The target is methionine aminopeptidase from Bacteria candidate phyla.

Target sequence: MAAVIKTKAEIASMRKGGRLLAEILSDIVAEVKPGITTEDLDNRARALCKKHSVKPAFYGYFDYPAYICVGIDDVAIHGMPSKSDVLVEGQIISIDMGIIFEDLYLDHATTVAVGSIDSKAERFLSSSKLALQAGIKNAKVGGYVGDISNAIETVASMSGYSVITEMTGHGVGRSLHEDPSIPCFGKKGTGEMLKEGMTLAIEAMINEGDSELIHLDDGWTTLTADGKRSALYEHTVLISKKGPEILTIR

Starting minibinder: MEFVEEIARLFPEDDARAQIFPYRRSDGSERFTFVVDTPEGVYILSVTYDPDTGRIVRIRLHRRL

A model of the two together, with the target as the first chain:
Amino acid sequence: MAAVIKTKAEIASMRKGGRLLAEILSDIVAEVKPGITTEDLDNRARALCKKHSVKPAFYGYFDYPAYICVGIDDVAIHGMPSKSDVLVEGQIISIDMGIIFEDLYLDHATTVAVGSIDSKAERFLSSSKLALQAGIKNAKVGGYVGDISNAIETVASMSGYSVITEMTGHGVGRSLHEDPSIPCFGKKGTGEMLKEGMTLAIEAMINEGDSELIHLDDGWTTLTADGKRSALYEHTVLISKKGPEILTIR
Amino acid sequence: MEFVEEIARLFPEDDARAQIFPYRRSDGSERFTFVVDTPEGVYILSVTYDPDTGRIVRIRLHRRL
Repeated sequence: MAAVIKTKAEIASMRKGGRLLAEILSDIVAEVKPGITTEDLDNRARALCKKHSVKPAFYGYFDYPAYICVGIDDVAIHGMPSKSDVLVEGQIISIDMGIIFEDLYLDHATTVAVGSIDSKAERFLSSSKLALQAGIKNAKVGGYVGDISNAIETVASMSGYSVITEMTGHGVGRSLHEDPSIPCFGKKGTGEMLKEGMTLAIEAMINEGDSELIHLDDGWTTLTADGKRSALYEHTVLISKKGPEILTIR
Repeated sequence: MEFVEEIARLFPEDDARAQIFPYRRSDGSERFTFVVDTPEGVYILSVTYDPDTGRIVRIRLHRRL
């Protein structure tokens, strides 16, 4: 299947939806503090979808029961919000959210501190953000998916971290998942060629320790096998002749 | 590679297709991540293979969100 090239009208809608999603995610992140639950964050996401008249992209997908995915510390991806998961100072938490705006899908995630965190955690988050930034910087017209993937992998490995290999970034826009798939590992110059008008959910999925995951019986939640922390950063990005344009930005 | 081709035969072209991403782990084992598009949604099939023993060490199937 070939990657979907978005029309000018679709891109305009995705720019507007991207700004809304960035605002929504920022407002959810503003609620992160010791003592709240991950269900509290999901309730906030639901309220913000109503406020901005956008639909959640995750809710109901394979019967997923929430508006966001969350991951405290060693919870890597697809963690489900729960009233039993109380945030504690010193943790890190990933928050991943998708919306549907004017029939277009947007996807965005970040990982943040719960209160004050130590210098090892600060370095881990900073390096993981840099991995995403490096991937996006290489998302150029006429380049390749492998250029993005290699950049993410290289920053992670140079920082002493590993990448998650059991999940990928993806095309996004007319549906939540489109071609191409964008792994966090790869070789420069390989994979699908990047064309103007592609819109990509580029994800840096970084483990502090080894890449190995454990999959829980709830059908969604993954943990790092070694109990070390995992970080997720994601933007929806337009591939443009003027360079990559982050759509999920205020 | 015969192993990858055998796995690919599990995904008939008219109902589903897979994108396949090989990764060499530091211990020498290989992980094949299959991104499988189906009418119900996208699945990830992850297969870890040890070329020294010729055995599959792990298979995981999970849903992509």

Every structure and binding change here is a computed prediction, not an experimental observation.

Problem: Round 1 tries T33L, S46R and L65F. Binder Thr33 hydrogen-bonds to the target's Thr165 backbone and, like binder Ser46, touches target Glu166. Binder Leu65 nestles among target Phe58, Tyr61, Tyr64, Cys69, His78 and Trp220. Which way does predicted binding move?

Solution: Sharply downward, with no reliable placement of the binder. All three side chains grow, so crowding is plausible, but no single edit can be blamed.

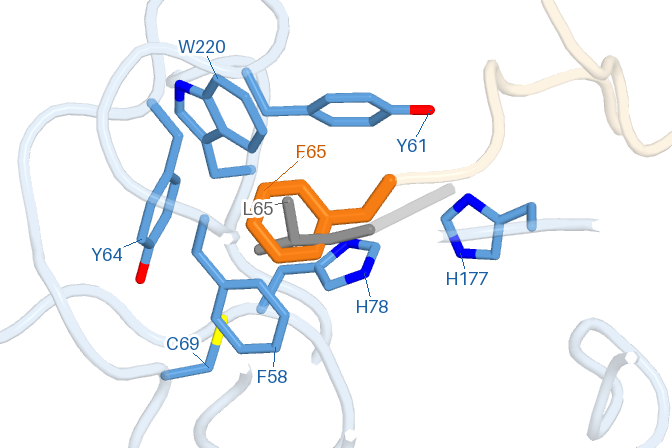
L65F near target Phe58, Tyr61 and Trp220, with old side chains gray, new ones orange and target residues blue. Here and below, any dashes link polar atoms that lie close in one sampled model; only those that persist from model to model count as bonds in the text.

Problem: Round 2 tries F21M, Y23F and E40Q. Binder Phe21 lies against target Thr168, Ser181, Pro183 and Phe185, binder Tyr23 against target Thr165 and Phe185, and binder Glu40 against target Phe62. What word describes the predicted effect on binding?

Solution: Decline, and a steep one. The model finds no convincing arrangement. Altering both aromatic partners of target Phe185 may spoil their fit.

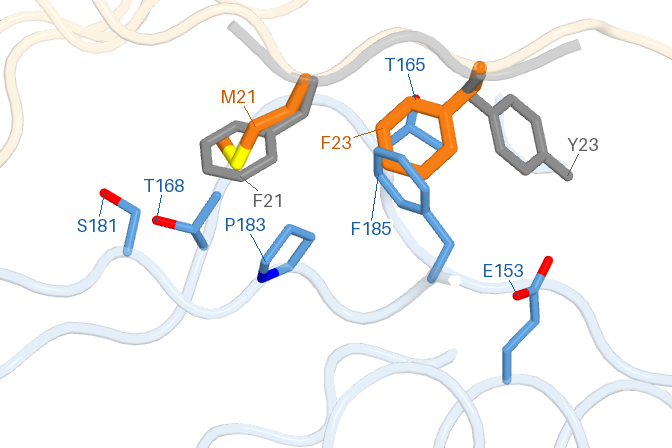
F21M and Y23F, overlaid on the earlier pose, near target Thr165, Pro183 and Phe185.

Problem: Round 3 tries E40R, R63P and R64L. Binder Glu40 touches target Phe62. Binder Arg63 hydrogen-bonds to the target backbone at Phe62 and Gly219 and touches Trp220. Binder Arg64 hydrogen-bonds to target Thr168 and Gly169 beside Met167, His170 and His177. Would these edits make a better binder?

Solution: Probably, yes, the model says, and this becomes the current lead. Binder Arg40 still touches target Phe62, Pro63 rests on target Phe62 and Trp220, and Leu64 meets target Met167 and His177 while its backbone bonds to target Tyr61. Nonpolar side chains may suit this ring-rich surface, since burying them costs less than burying charges.

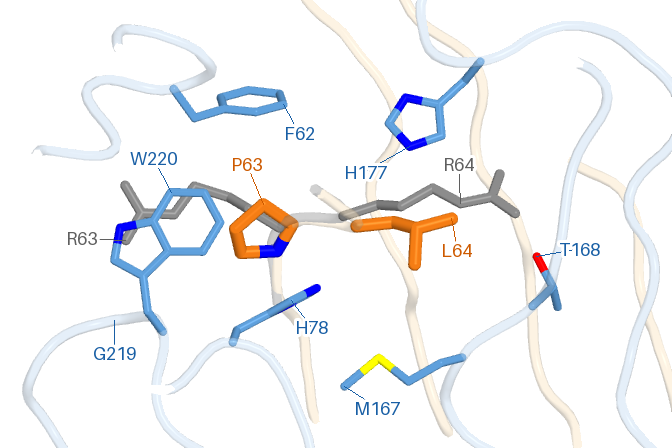
R64L and R63P near target Phe62, Met167, His177 and Trp220.

Problem: Round 4 tries R17Y, V35K and R40Q. Binder Arg17, Val35 and Arg40 touch target Met1, Ser181 and Phe62, respectively. Do the edits reduce predicted affinity?

Solution: Yes, it seems to fall greatly, and the binder's position becomes uncertain. A long, charged lysine may not fit where valine sits, though either lost arginine could also matter.

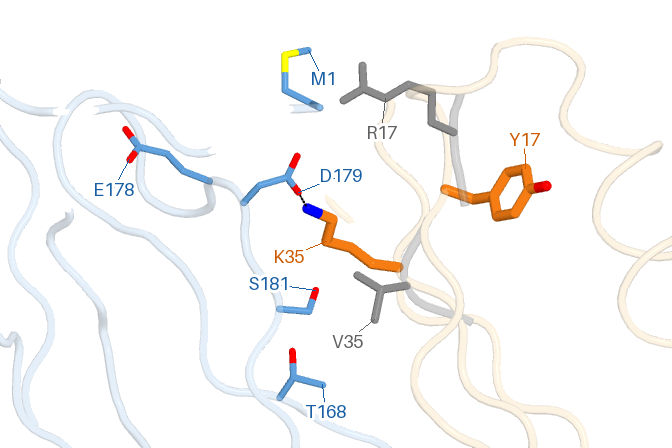
V35K and R17Y near target Met1, Asp179 and Ser181.

Problem: Round 5 tries I44H. Binder Ile44, in the third strand, only grazes target Glu166. Where does predicted binding go?

Solution: Downward. Binder His44 hydrogen-bonds to the target's Glu166 backbone and touches Met167 and Thr168, but binder Leu64 loses target Met167 and its backbone bond to target Tyr61. The histidine apparently gains contacts at a valuable neighbor's expense.

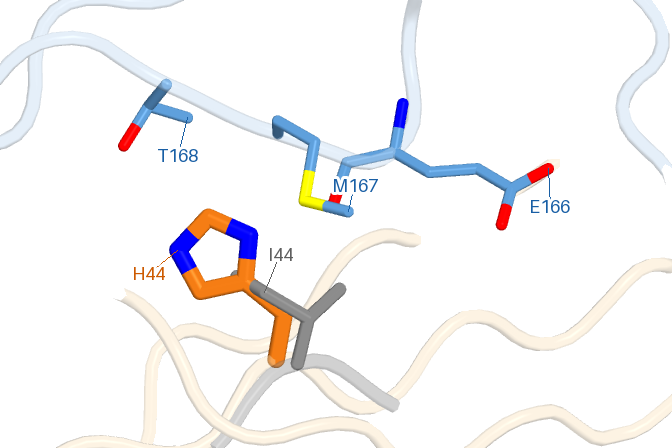
I44H near target Glu166, Met167 and Thr168.

Problem: Round 6 tries Y43L. Binder Tyr43 leans on target Phe62. What is the predicted consequence?

Solution: Improvement, and the edit is kept. Binder Leu43 preserves that contact, and binder Leu64 gains a backbone hydrogen bond to target His177. Leucine may cover the ring while letting the binder's tail settle.

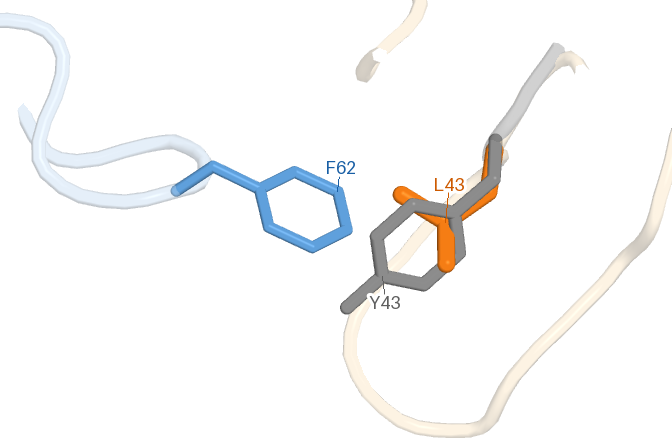
Y43L beside target Phe62.

Problem: Round 7 tries R60V, H62R and L64N. Binder Arg60 forms salt bridges with target Glu166 and Glu212, bonds to the Leu213 backbone and touches His215. Binder His62 touches target Met167 and His215, and binder Leu64 has backbone bonds to target Tyr61 and His177. Would this variant bind better?

Solution: Probably not; the prediction looks unchanged, so the current lead stands. Binder Val60 keeps only target His215, Arg62 reaches the target's Leu216 backbone and Gly219, and Asn64 loses both backbone bonds. Gains and losses may cancel.

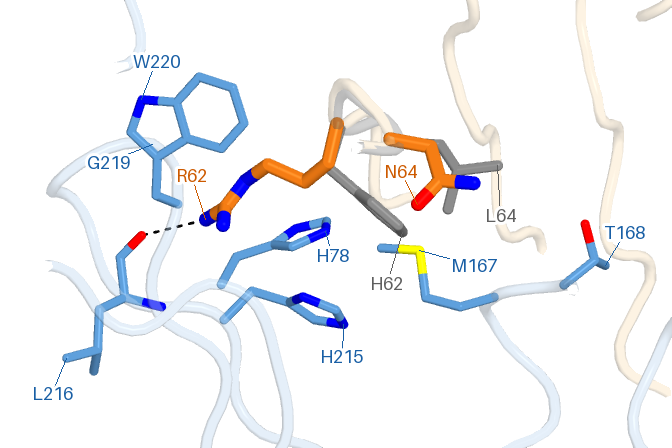
L64N and H62R near target Met167, His215 and Leu216.

Problem: Round 8 combines R31V and D52R with R60V and H62R. Binder Arg31 bonds to target Thr165 and pairs with Glu166 and Glu212, while binder Asp52 has no lasting contact. Binder Arg60 and His62 start as in round 7. Does modelled affinity drop?

Solution: No, it seems to rise, and all four edits join the current lead. Binder Val31 touches target Glu166, which now pairs with binder Arg25. Binder Val60 and Arg62 share target His215, Arg62 bonds to the target's Leu216 backbone, and Arg52 stays clear. Thinning the arginine cluster may ease repulsion, but keeping binder Leu64 could also explain the difference from round 7.

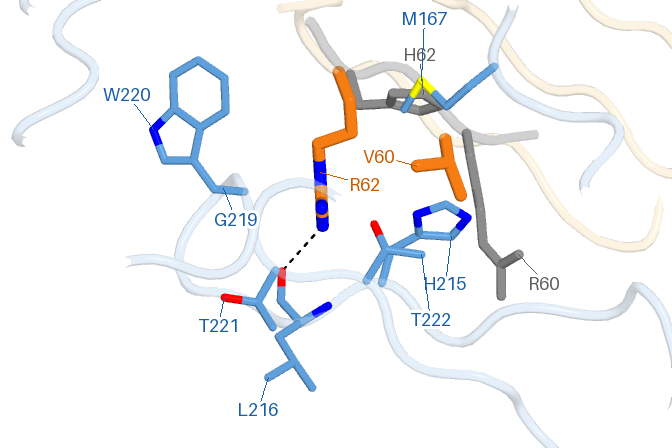
H62R and R60V near target His215, Leu216 and Gly219.

Problem: Round 9 tries P22E. Binder Pro22 merely brushes target Phe185. Which direction does computed binding take?

Solution: Neither; it stays flat, and the edit is dropped. Binder Glu22 is equally peripheral, which probably explains the indifference.

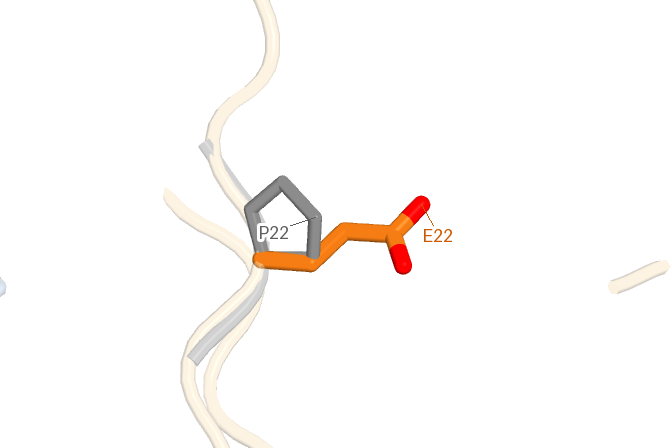
P22E, with no target residue close enough to draw.

Problem: Round 10 tries P12R in the binder's helix, with A18V and I59A in its strands. None of these positions steadily touches the target. What word sums up the predicted effect?

Solution: Improvement, so all three are carried forward. The new residues also stay clear of the target, and binder Gln19 loses its hydrogen bond to target Asp179. The contacts do not explain this gain.

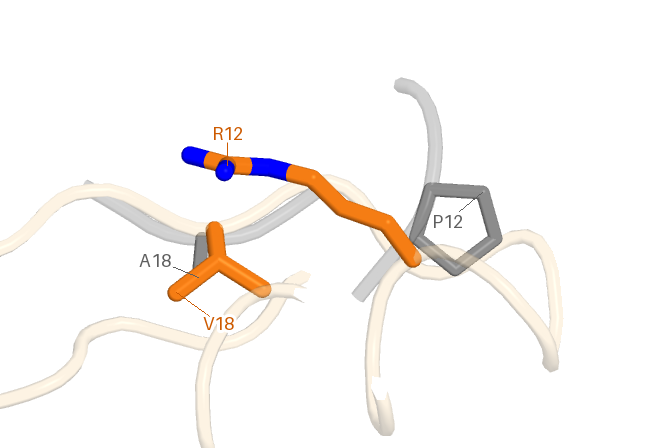
P12R and A18V, with no target residue close enough to draw.

Problem: Round 11 tries V35S, R40S, L43T and P63E. Binder Val35 skims target Thr168 and Ser181. Binder Arg40, Leu43 and Pro63 surround target Phe62, with Arg40 also pairing with target Asp63 and Pro63 touching target Trp220. Would these edits help?

Solution: Probably not; predicted binding looks far worse. Binder Ser35 bonds to target Ser181, but Ser40 loses the salt bridge, Thr43 scarcely reaches target Phe62, and Glu63 sets a charge against the aromatic rings. This patch likely prefers fuller nonpolar cover.

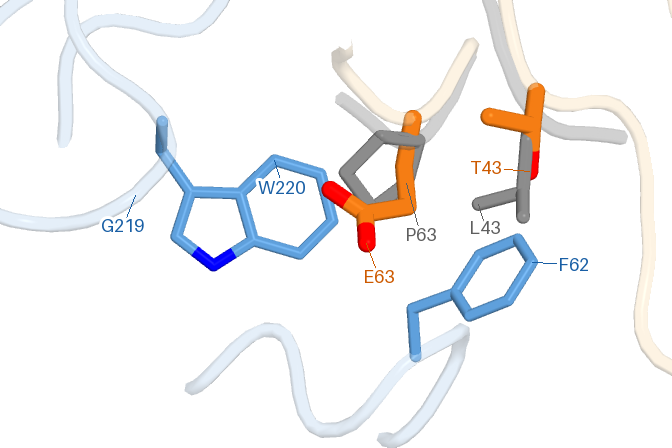
P63E and L43T near target Phe62 and Trp220.

Problem: Round 12 tries R17A, Y23M, V31Y and P63I. Binder Arg17 touches target Met1 and pairs with Asp179. Binder Tyr23 covers target Thr165 and Phe185, Val31 meets target Glu166, and Pro63 meets target Phe62 and Trp220. Is predicted affinity reduced?

Solution: Yes, it seems to plunge. Binder Met23 and Ile63 keep their positions' partners, Ile63 adds target Tyr61, and Tyr31 shifts to target Thr165. However, salt bridges vanish at binder positions 17, 25 and 40, which may account for the fall.

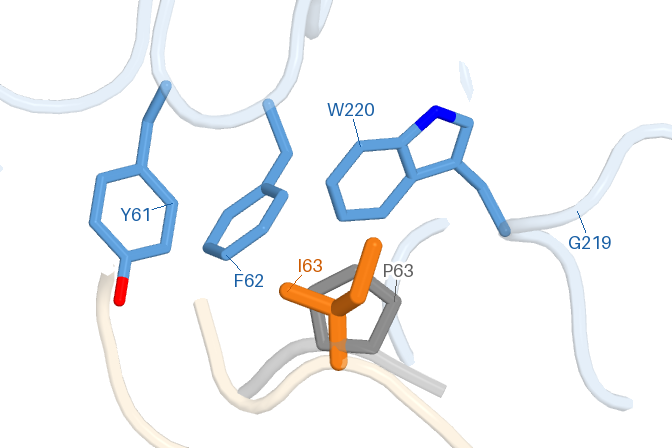
P63I near target Tyr61, Phe62 and Trp220.

Problem: Round 13 tries Q19K. Binder Gln19 hydrogen-bonds to target Ser181. Which way does modelled binding shift?

Solution: Nowhere, and the edit is not kept. Binder Lys19 retains that bond, touches target Met1 and pairs with Asp179, while binder Arg62 loses a bond to the target's Trp220 backbone. The new salt bridge may barely repay the water it displaces.

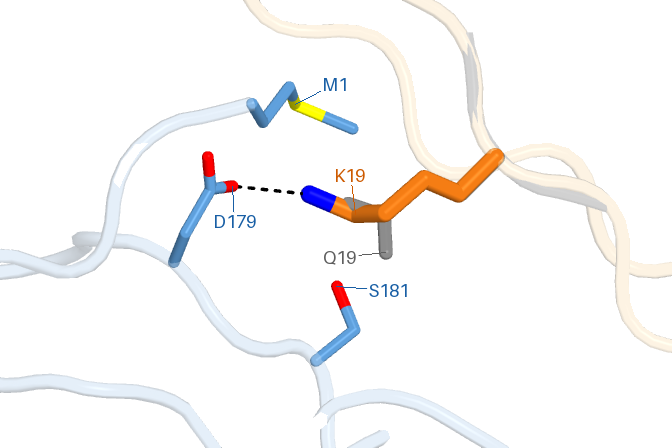
Q19K near target Met1, Asp179 and Ser181.

Problem: Round 14 tries F3M, P22E and T48I. Binder Phe3 and Thr48 lack stable target contacts, and Pro22 grazes target Phe185. What change in binding is predicted?

Solution: None, so the current lead remains. Binder Met3 stays clear, while Glu22 and Ile48 only skim target Phe185 and Glu166, respectively, probably too lightly to matter.

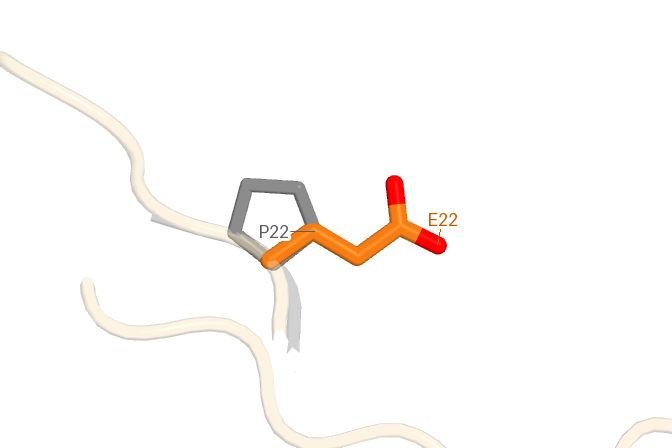
P22E, with no target residue near enough to show.

Problem: Round 15 tries R24E. Binder Arg24, in the first strand, has no persistent target partner. Would reversing its charge improve the binder?

Solution: Probably not; predicted binding looks unchanged, and arginine stays. Binder Glu24 finds no partner either. Binder Arg40 loses its salt bridge to target Asp63, suggesting that this pairing is dispensable on its own.

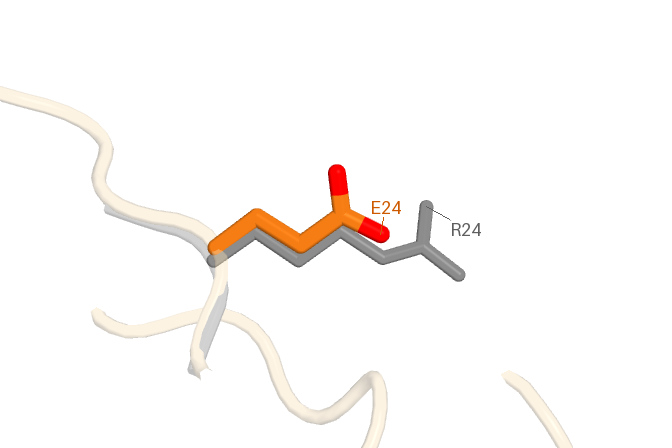
R24E, with no target residue close enough to draw.

Problem: Round 16 tries R25Y, T33S, P63F and L64Q. Binder Arg25 pairs with target Glu166, which binder Thr33 also touches. Binder Pro63 rests on target Phe62 and Trp220, and Leu64 on target Met167 and His177. Do the edits lower predicted affinity?

Solution: Yes, it seems to decrease. Binder Tyr25 trades the salt bridge for a hydrogen bond, Ser33 loses target Glu166, and Phe63 keeps both rings. Binder Gln64 bonds to the target's Thr168 backbone but leaves Met167, and binder Phe21 loses target Phe185. Lost packing may outweigh the new polar contacts.

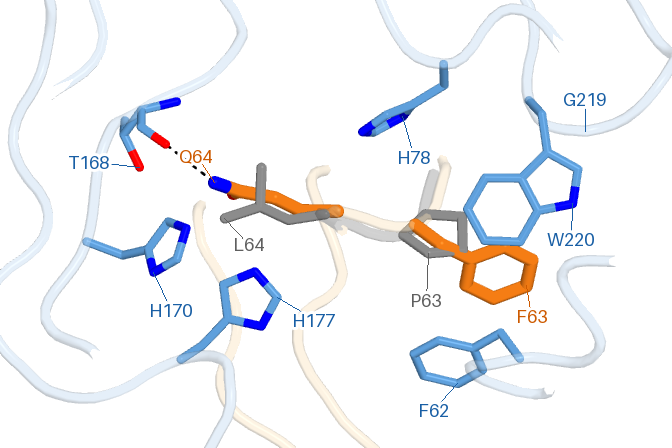
L64Q and P63F near target Phe62, Thr168, His177 and Trp220.

The best design overall comes from round 10 and carries the edits of rounds 3, 6, 8 and 10. It is predicted to bind far better than the start, with a confidently modelled interface.

Final sequence: MEFVEEIARLFREDDARVQIFPYRRSDGSEVFTFVVDTPRGVLILSVTYDPRTGRIVRAVLRPLL

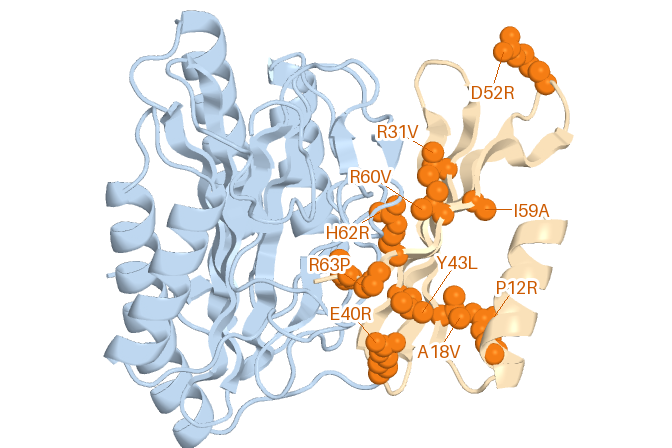
The final complex, with the target pale blue, the binder pale orange and side chains that differ from the start as orange spheres.

What does this target want? The predictions favor nonpolar side chains at the binder's tail: Pro63, helped by Leu43, against target Phe62 and Trp220; Leu64 against target Met167 and His177; and Leu65 in the aromatic pocket. Backbone hydrogen bonds from binder Val42, Leu64 and Leu65 secure this region. Along the sheet, they favor aromatic binder residues 21 and 23 over target Phe185, threonine at 33 by target Thr165, and valines at 31 and 60. Binder arginines suit positions 17 and 25, facing target Asp179 and Glu166, and position 62, reaching the target backbone.

The predictions discourage histidine at binder position 44, combined polar substitutions around target Phe62, and polar contacts gained at the cost of packing. Most edits come in groups, so apart from leucine over tyrosine at 43 and isoleucine over histidine at 44, these preferences remain inferences.